The target was a protein from the mosquito Culex pipiens annotated as mite group 2 allergen Lep d 2. The site on it consisted mostly of loops rich in glycine and hydrophobic residues, with positively charged arginines alongside.

Target sequence: MLKFILVVLVPVLVKSDSASFRACPNGAPAPASVTIQGCSVPPCILRRGQTLKAEVRGIVSPVSTENVQAYTRISLGGVSLGIVMPEELVDACKVIQCPVEAGVALNYTFSYPALYLPILHINVKVRFGLQAGTTQIGCVEFDGIVL

Starting binder, an antibody Fv: VH: EVQLVQSGPELKKPGASVKVSCKASGYTFTDALLNWVRQAPGQGLEWMGWILVEIRKPTYADDFKGRFVFSLDTSVSTAYLQISSLKAEDTAVYYCERIREGSNWGQGTLVTVSS VL: DIQVTQSPSSLSASVGDRVTITCITSTDIQDYLNWYQQKPGKVPKLLISGADTLEPGVPSRFSGSGSGTDFTLTISSLQPEDVATYYCLQDEKSLRTFGQGTKVEIK

The two are predicted to dock like this:
């Protein structure tokens, strides 16, 4: 079996997904793990019109809050492309149980439907996060290639 | 070589309109975004907004909503900035900037508005 | 709206001096901070993106640092060709904001 392989590589596998995500440079707590649909090893392929789904597990909020907002940012190198979460997906409480209690782990699936990228053939940095006002609850980043 | 060539200087009276052009070459015009940036004489840079060329979607900074319109003619790889109801405070150099992996600037277009 | 305060407004230094310019933002913008250089009579030029990443062709005496709300551009050894106005630009969301600029001169 080919995967069998590279036996050095394997251990891998799911570990590859986890090892390739990074904390955001905003002090947000790091989640326990991230699984990106259709992407076992970043950089992940992003195609215009496809839904990007990232399941983020073990998010532990530093505060209790009745309202949680989801956000995304996509950048080219250090330059933001101005891509944000669609307004209808900003209220994370439509998907998770709110209020959120400080210190209690939660899972969230970030879904960016019909990924509408205005520039093709670029390497990007993708960030997904949850916040309450200005307080960061969780944030992850990973590399992508827009085709 | 990526180039952005802007139209020449304009002298206008208050209440008139102006249309600044930014002609692109050396890349696929639809594969970048274009910023518009203003610089009044002796002043700093001011971001006016951008246009996402592929999808023809402009975004304006709050101070530039209304009288300022970004548009495109992809058949000639050209972006436009139109300013209506010109005021004296619109006197500035107007730049287009291409963003992709890096940044390229047009040479600027001086628009002077005076009675 | 994200406010960007750049300091100092101007400075004068000798060739070889270390120069620092700071930007402070009203809210946490992660590392979405860029630095531009505009030499007298020239168009602006992107020097640094993502707070600390030098653009191709930028001399290594330029460096950027910071995240969150406090950012610094450093010129480790000022050269005559570095006479310019330097601007920071926050681009955390779909709206961008320039700092007011810092004019750097040789004394």
């Amino acid at each position: 079996m080919l995967k069998f392989i590279l036996v050095v590589l394997v251990p891998v596998l799911v570990k590859s997904d986890s090892a390739s995500f990074r904390a955001c440079p905003n002090g947000a707590p790091a989640p326990a793990s991230v699984t990106i649909q259709g992407c076992s090893v970043p950089p992940c392929i992003l195609r215009r019109g496809q839904t990007l789904k990232a399941e983020v597990r073990g998010i532990v909020s530093p505060v209790s809050t009745e309202n949680v907002q989801a956000y995304t940012r996509i950048s080219l190198g250090g330059v933001s492309l101005g891509i944000v979460m669609p307004e209808e997906l900003v209220d994370a409480c439509k998907v998770i149980q709110c209020p959120v209690e400080a210190g209690v782990a939660l899972n969230y699936t970030f879904s960016y439907p019909a990924l509408y990228l205005p520039i093709l053939h670029i390497n990007v940095k993708v960030r997904f996060g949850l916040q309450a006002g200005t307080t960061q609850i969780g944030c992850v980043e990973f590399d992508g290639i827009v085709l | 070589e990526v180039q952005l060539v802007q139209s020449g200087p304009e002298l206008k009276k208050p209440g008139a309109s102006v249309k600044v052009s930014c002609k692109a070459s050396g890349y696929t015009f639809t594969d970048a975004l274009l910023n518009w940036v203003r610089q009044a004489p002796g002043q700093g840079l001011e971001w006016m907004g951008w246009i996402l060329v592929e999808i023809r979607k402009p975004t304006y900074a709050d101070d530039f909503k209304g009288r300022f319109v970004f548009s495109l003619d992809t058949s000639v790889s050209t972006a436009y900035l139109q300013i209506s109801s010109l005021k004296a405070e619109d006197t500035a150099v107007y730049y287009c900037e291409r963003i992709r992996e890096g940044s390229n600037w047009g040479q600027g277009t001086l628009v002077t508005v005076s009675s | 709206d994200i406010q960007v305060t750049q300091s100092p407004s101007s400075l004068s230094a000798s060739v070889g001096d270390r120069v620092t310019i700071t930007c402070i933002t009203s809210t946490d913008i992660q590392d979405y901070l860029n630095w531009y250089q505009q030499k007298p009579g020239k168009v602006p030029k992107l020097l640094i993106s993502g707070a600390d990443t030098l653009e191709p062709g930028v001399p290594s005496r330029f460096s950027g640092s910071g995240s969150g709300t406090d950012f610094t551009l450093t010129i480790s050894s000022l050269q005559p060709e570095d006479v310019a106005t330097y601007y920071c630009l926050q681009d955390e969301k779909s709206l961008r904001t320039f700092g007011q600029g810092t004019k750097v001169e040789i004394k």

Binder residues carry the prefix H: for the heavy chain or L: for the light chain, target residues have no prefix, and numbering is sequential along each chain. All structures were predicted, and the binding outcomes were computed from them rather than measured.

In the starting model, the heavy chain met the hydrophobic L81, Y116 and P118. The light chain lay along the loop from G78 to G82 and set acidic side chains against R73, K125 and R127.

The first step, H:L52F in CDR-H2, was predicted to improve binding. Leucine had packed against P118 alone, whereas phenylalanine also reached L81 and I119, and nearby H:I55 gained contact with P118. The larger ring probably covered this hydrophobic patch more fully. The variant became the working design, the base for further substitutions.

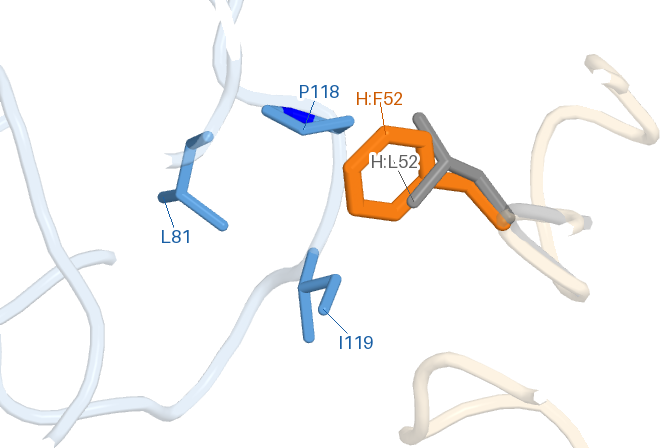
H:L52F beside L81, P118 and I119, with the old binder laid onto the new pose, the old side chain gray, the new one orange and target residues blue. Only one of the repeated predictions is pictured each time, with dashes for its possible hydrogen bonds; the text counts only contacts that most of the models share.

H:E101T/L:T53N, in CDR-H3 and CDR-L2, was predicted to stabilize the complex. The glutamate had grazed L76, I122 and N123, and its replacement brushed only L76. L:N53 lightly touched G78, where threonine had made no lasting contact. Removing a charge from beside hydrophobic residues may have helped, but neither substitution was tested alone. Both were carried forward.

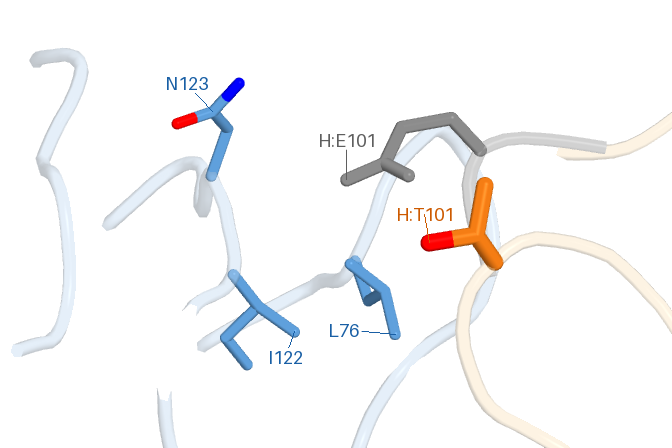
H:E101T with target residues L76, I122 and N123.

With L:K93E in CDR-L3, predicted binding stayed about the same. Lysine had rested against the like-charged R73, and glutamate formed a salt bridge with it, while H:F52 lost its packing against I119. That loss, or the cost of drawing charges out of water, may have offset the attraction. Lysine was retained.

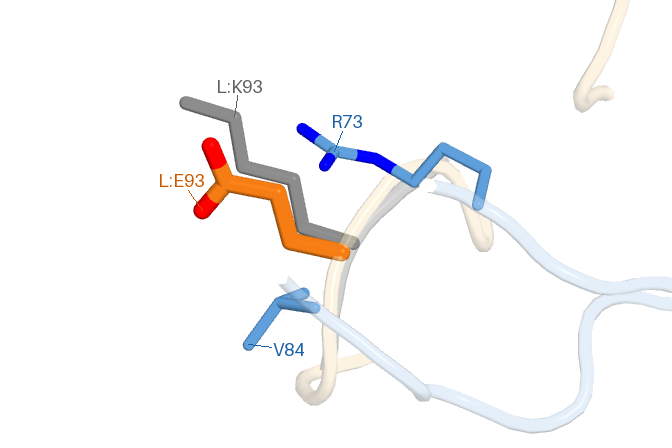
L:K93E near R73 and V84 of the target.

Next door, L:S94Y made little difference to the predicted stability of the complex. Serine had skimmed G82 and V84. Tyrosine packed against G82, and L:K93 gained contact with V84, but the extra packing apparently added little. The substitution was not kept.

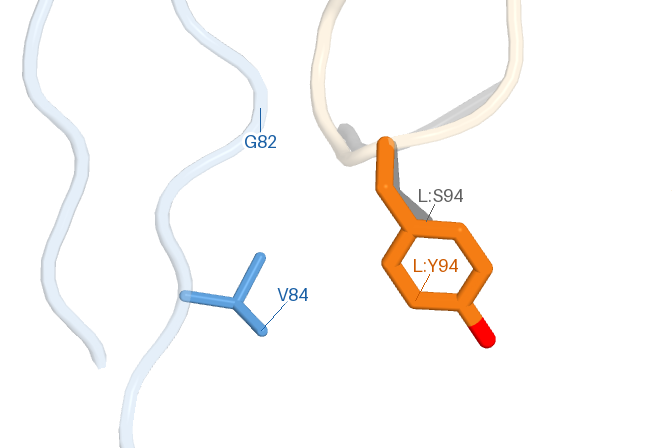
L:S94Y shown with G82 and V84.

L:Y32W, in CDR-L1, was predicted to impair binding. Tyrosine had lain against R73, S80 and R127 and hydrogen-bonded to R127. Tryptophan kept that packing and added S75, but lacked the hydrogen bond. Its neighbor L:D31 lost contact with P25 and a salt bridge to K125, although L:Q30 gained a hydrogen bond to N26. The bulkier ring seemed to fit this polar network less well, and tyrosine stayed.

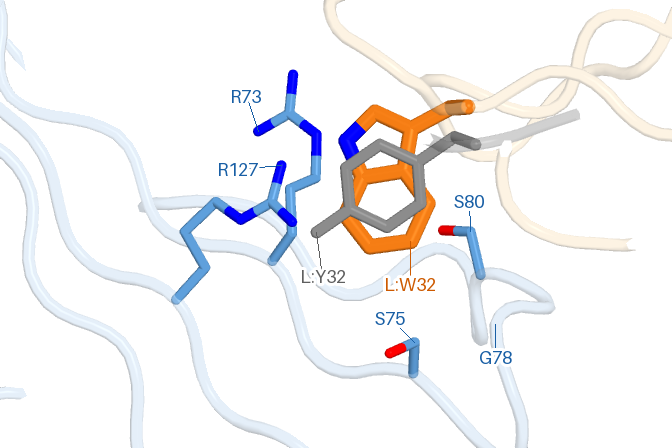
L:Y32W among R73, S75, G78, S80 and R127.

The next step, L:D31L, was predicted to destabilize the complex severely. This CDR-L1 aspartate had touched P25 and formed salt bridges with K125 and R127. The leucine variant could not be placed reliably on the target, so its contacts were unknown. A hydrocarbon side chain cannot balance those positive charges, which was the likely cause. The working design was unchanged.

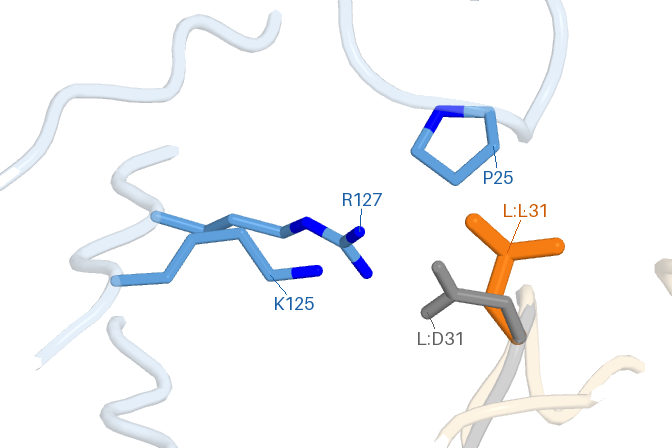
L:D31L laid onto the earlier design's pose, with P25, K125 and R127.

For H:A32K/L:S49T, the prediction was greatly impaired binding. In CDR-H1, alanine had just reached I119, and lysine found no steady partner. In the light-chain framework, threonine preserved serine's packing against G78 and added a hydrogen bond to the G77 backbone. However, L:D31 lost its salt bridge to K125, and L:Y32 lost both its S80 contact and its hydrogen bond to R127. Disturbance of CDR-L1 may have outweighed the local gain, though neither substitution could be singled out. Both were dropped.

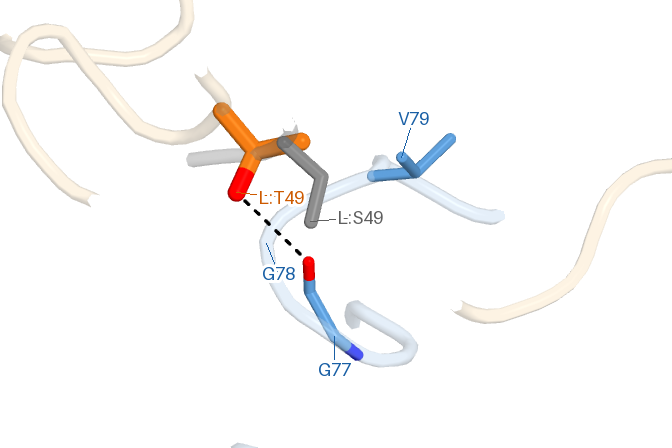
L:S49T beside G77, G78 and V79.

L:N53K/L:S94F left predicted binding essentially unchanged. At L:53, a light touch on G78 gave way to a positive charge near K125, while phenylalanine at L:94 packed against G82 as tyrosine had. Elsewhere, H:D31 engaged H121 and H:E54 reached P118, but H:F52 lost I119 and L:D31 lost its bridge to K125. Gains and losses may have cancelled, and the pair was not adopted.

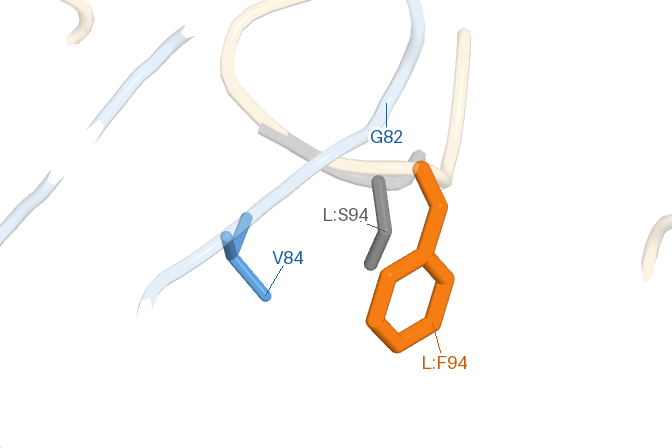
L:S94F with target residues G82 and V84.

Together, H:A32M/L:Y32W were predicted to destabilize the complex greatly. Methionine gave up alanine's faint contact with I119 and made no stable one of its own. Tryptophan again lacked the hydrogen bond to R127, and L:D31 again parted from P25 and K125. Because the pair fared worse than L:Y32W alone, methionine probably added a penalty, though its contacts did not show why. Neither was kept.

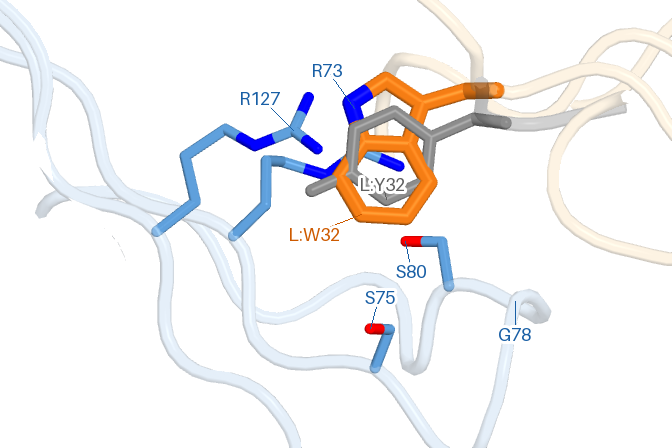
L:Y32W in the paired variant, with R73, S75, G78, S80 and R127.

Back in CDR-H2, H:F52Y was predicted to improve binding. Phenylalanine had packed against L81, P118 and I119. Tyrosine kept only the P118 packing but formed a hydrogen bond to the L81 backbone. In the light chain, L:Q30 gained a hydrogen bond to N26, while L:D31 lost P25 and L:Y32 lost S80. Loops often leave backbone groups available for bonding, and the added hydroxyl appeared to exploit one. Tyrosine entered the working design.

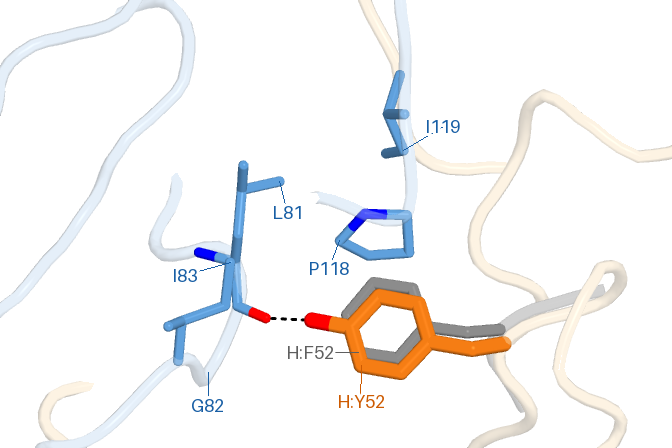
H:F52Y among L81, G82, I83, P118 and I119.

L:Y32K/L:D91F was predicted to impair binding severely, and the model gave no trustworthy placement. L:Y32 had contacted R73 and R127, and L:D91 in CDR-L3 had held S80 through packing and hydrogen bonds. Lysine might have been repelled by the arginines, and phenylalanine could not reproduce aspartate's side-chain hydrogen bonding. Their effects could not be separated, and both were discarded.

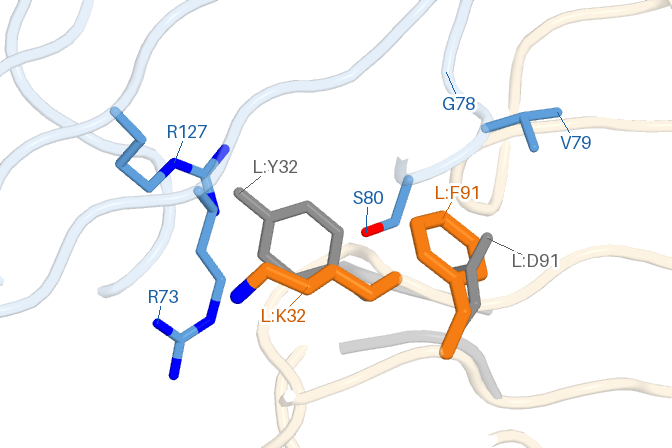
L:Y32K/L:D91F laid onto the earlier design's pose, with R73, G78, V79, S80 and R127.

A large predicted destabilization followed L:R96L in CDR-L3, again without a dependable pose. Arginine had hydrogen-bonded to the S80 backbone in the starting model, but only brushed V79 and S80 in the working design. Such light contacts did not explain the result, and the arginine may instead have supported the binder's own loops. It was retained.

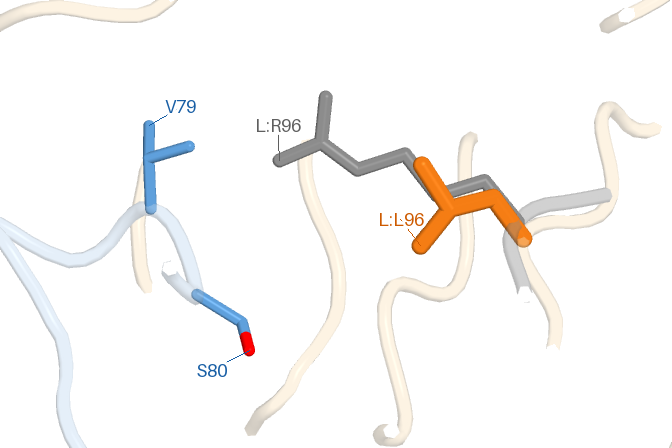
L:R96L laid onto the earlier design's pose, beside V79 and S80.

H:I99L/L:Q30K was predicted to impair binding greatly. In CDR-H3, leucine packed against V79, where isoleucine had only grazed V79 and I119. In CDR-L1, lysine exchanged glutamine's hydrogen bonds to N26 and R127 for packing against Y71. L:Y32 also lost hold of R127, and H:R100 lost its bond to the L120 backbone, although L:D91 gained a salt bridge to R73. A positive charge near R127 plausibly upset the network, but this step did not isolate it. The pair was set aside.

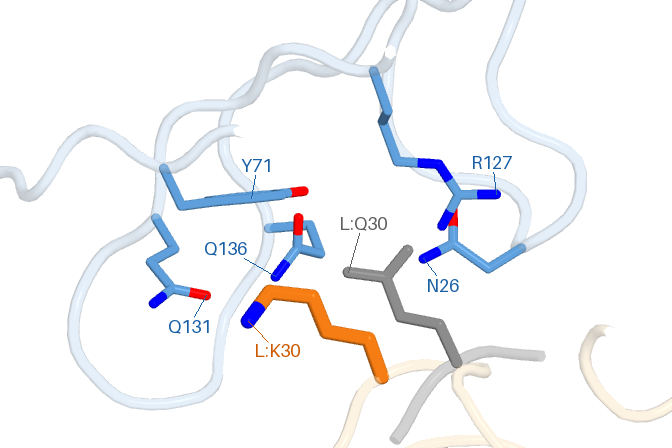
L:Q30K with N26, Y71, R127, Q131 and Q136.

L:S94D had no appreciable effect on predicted binding. Aspartate, like serine, made only glancing contact with G82 and V84. Together with the aromatic variants, this suggested a tolerant position at the edge of the interface. Serine stayed.

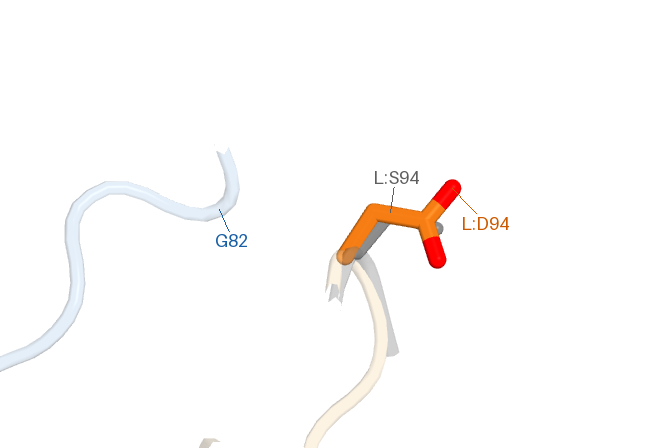
L:S94D beside target residue G82.

The best design overall carried H:L52Y/H:E101T/L:T53N relative to the start. Its interface was modelled with confidence, and it was predicted to bind far better than the starting antibody.

Final sequence: VH: EVQLVQSGPELKKPGASVKVSCKASGYTFTDALLNWVRQAPGQGLEWMGWIYVEIRKPTYADDFKGRFVFSLDTSVSTAYLQISSLKAEDTAVYYCERIRTGSNWGQGTLVTVSS VL: DIQVTQSPSSLSASVGDRVTITCITSTDIQDYLNWYQQKPGKVPKLLISGADNLEPGVPSRFSGSGSGTDFTLTISSLQPEDVATYYCLQDEKSLRTFGQGTKVEIK

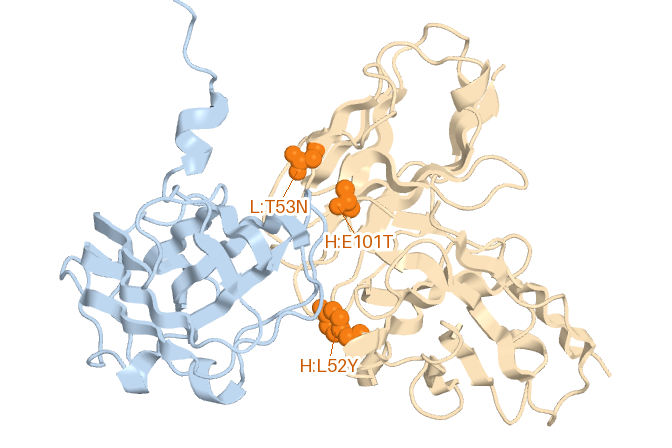
The whole final complex, with the target pale blue, the binder pale orange and the side chains that differ from the start as orange spheres.

On the heavy chain, the predictions favored an aromatic ring at H:52, preferably tyrosine, which could both pack against P118 and bond to the L81 backbone. Around it, H:W50 and H:I55 supplied hydrophobic packing, H:E54 paired with R48, and H:R100 bonded to the backbone of L120 and H121, although these positions were never varied. The neutral polar residues H:T101 and L:N53 were favored as a pair.

On the light chain, the predictions favored an amide at L:30, an acid at L:31 and tyrosine at L:32, all engaging R127. In CDR-L3, the acidic L:D91 and L:E92 held S80 and R73, and arginine was strongly preferred to leucine at L:96. L:93 and L:94 tolerated the substitutions tried without benefiting. The changes to avoid were leucine in place of the charges at L:31 and L:96 and tryptophan at L:32. On the weaker evidence of paired substitutions, the predictions also disfavored lysine near R127, long side chains at H:32, threonine at L:49 and phenylalanine at L:91.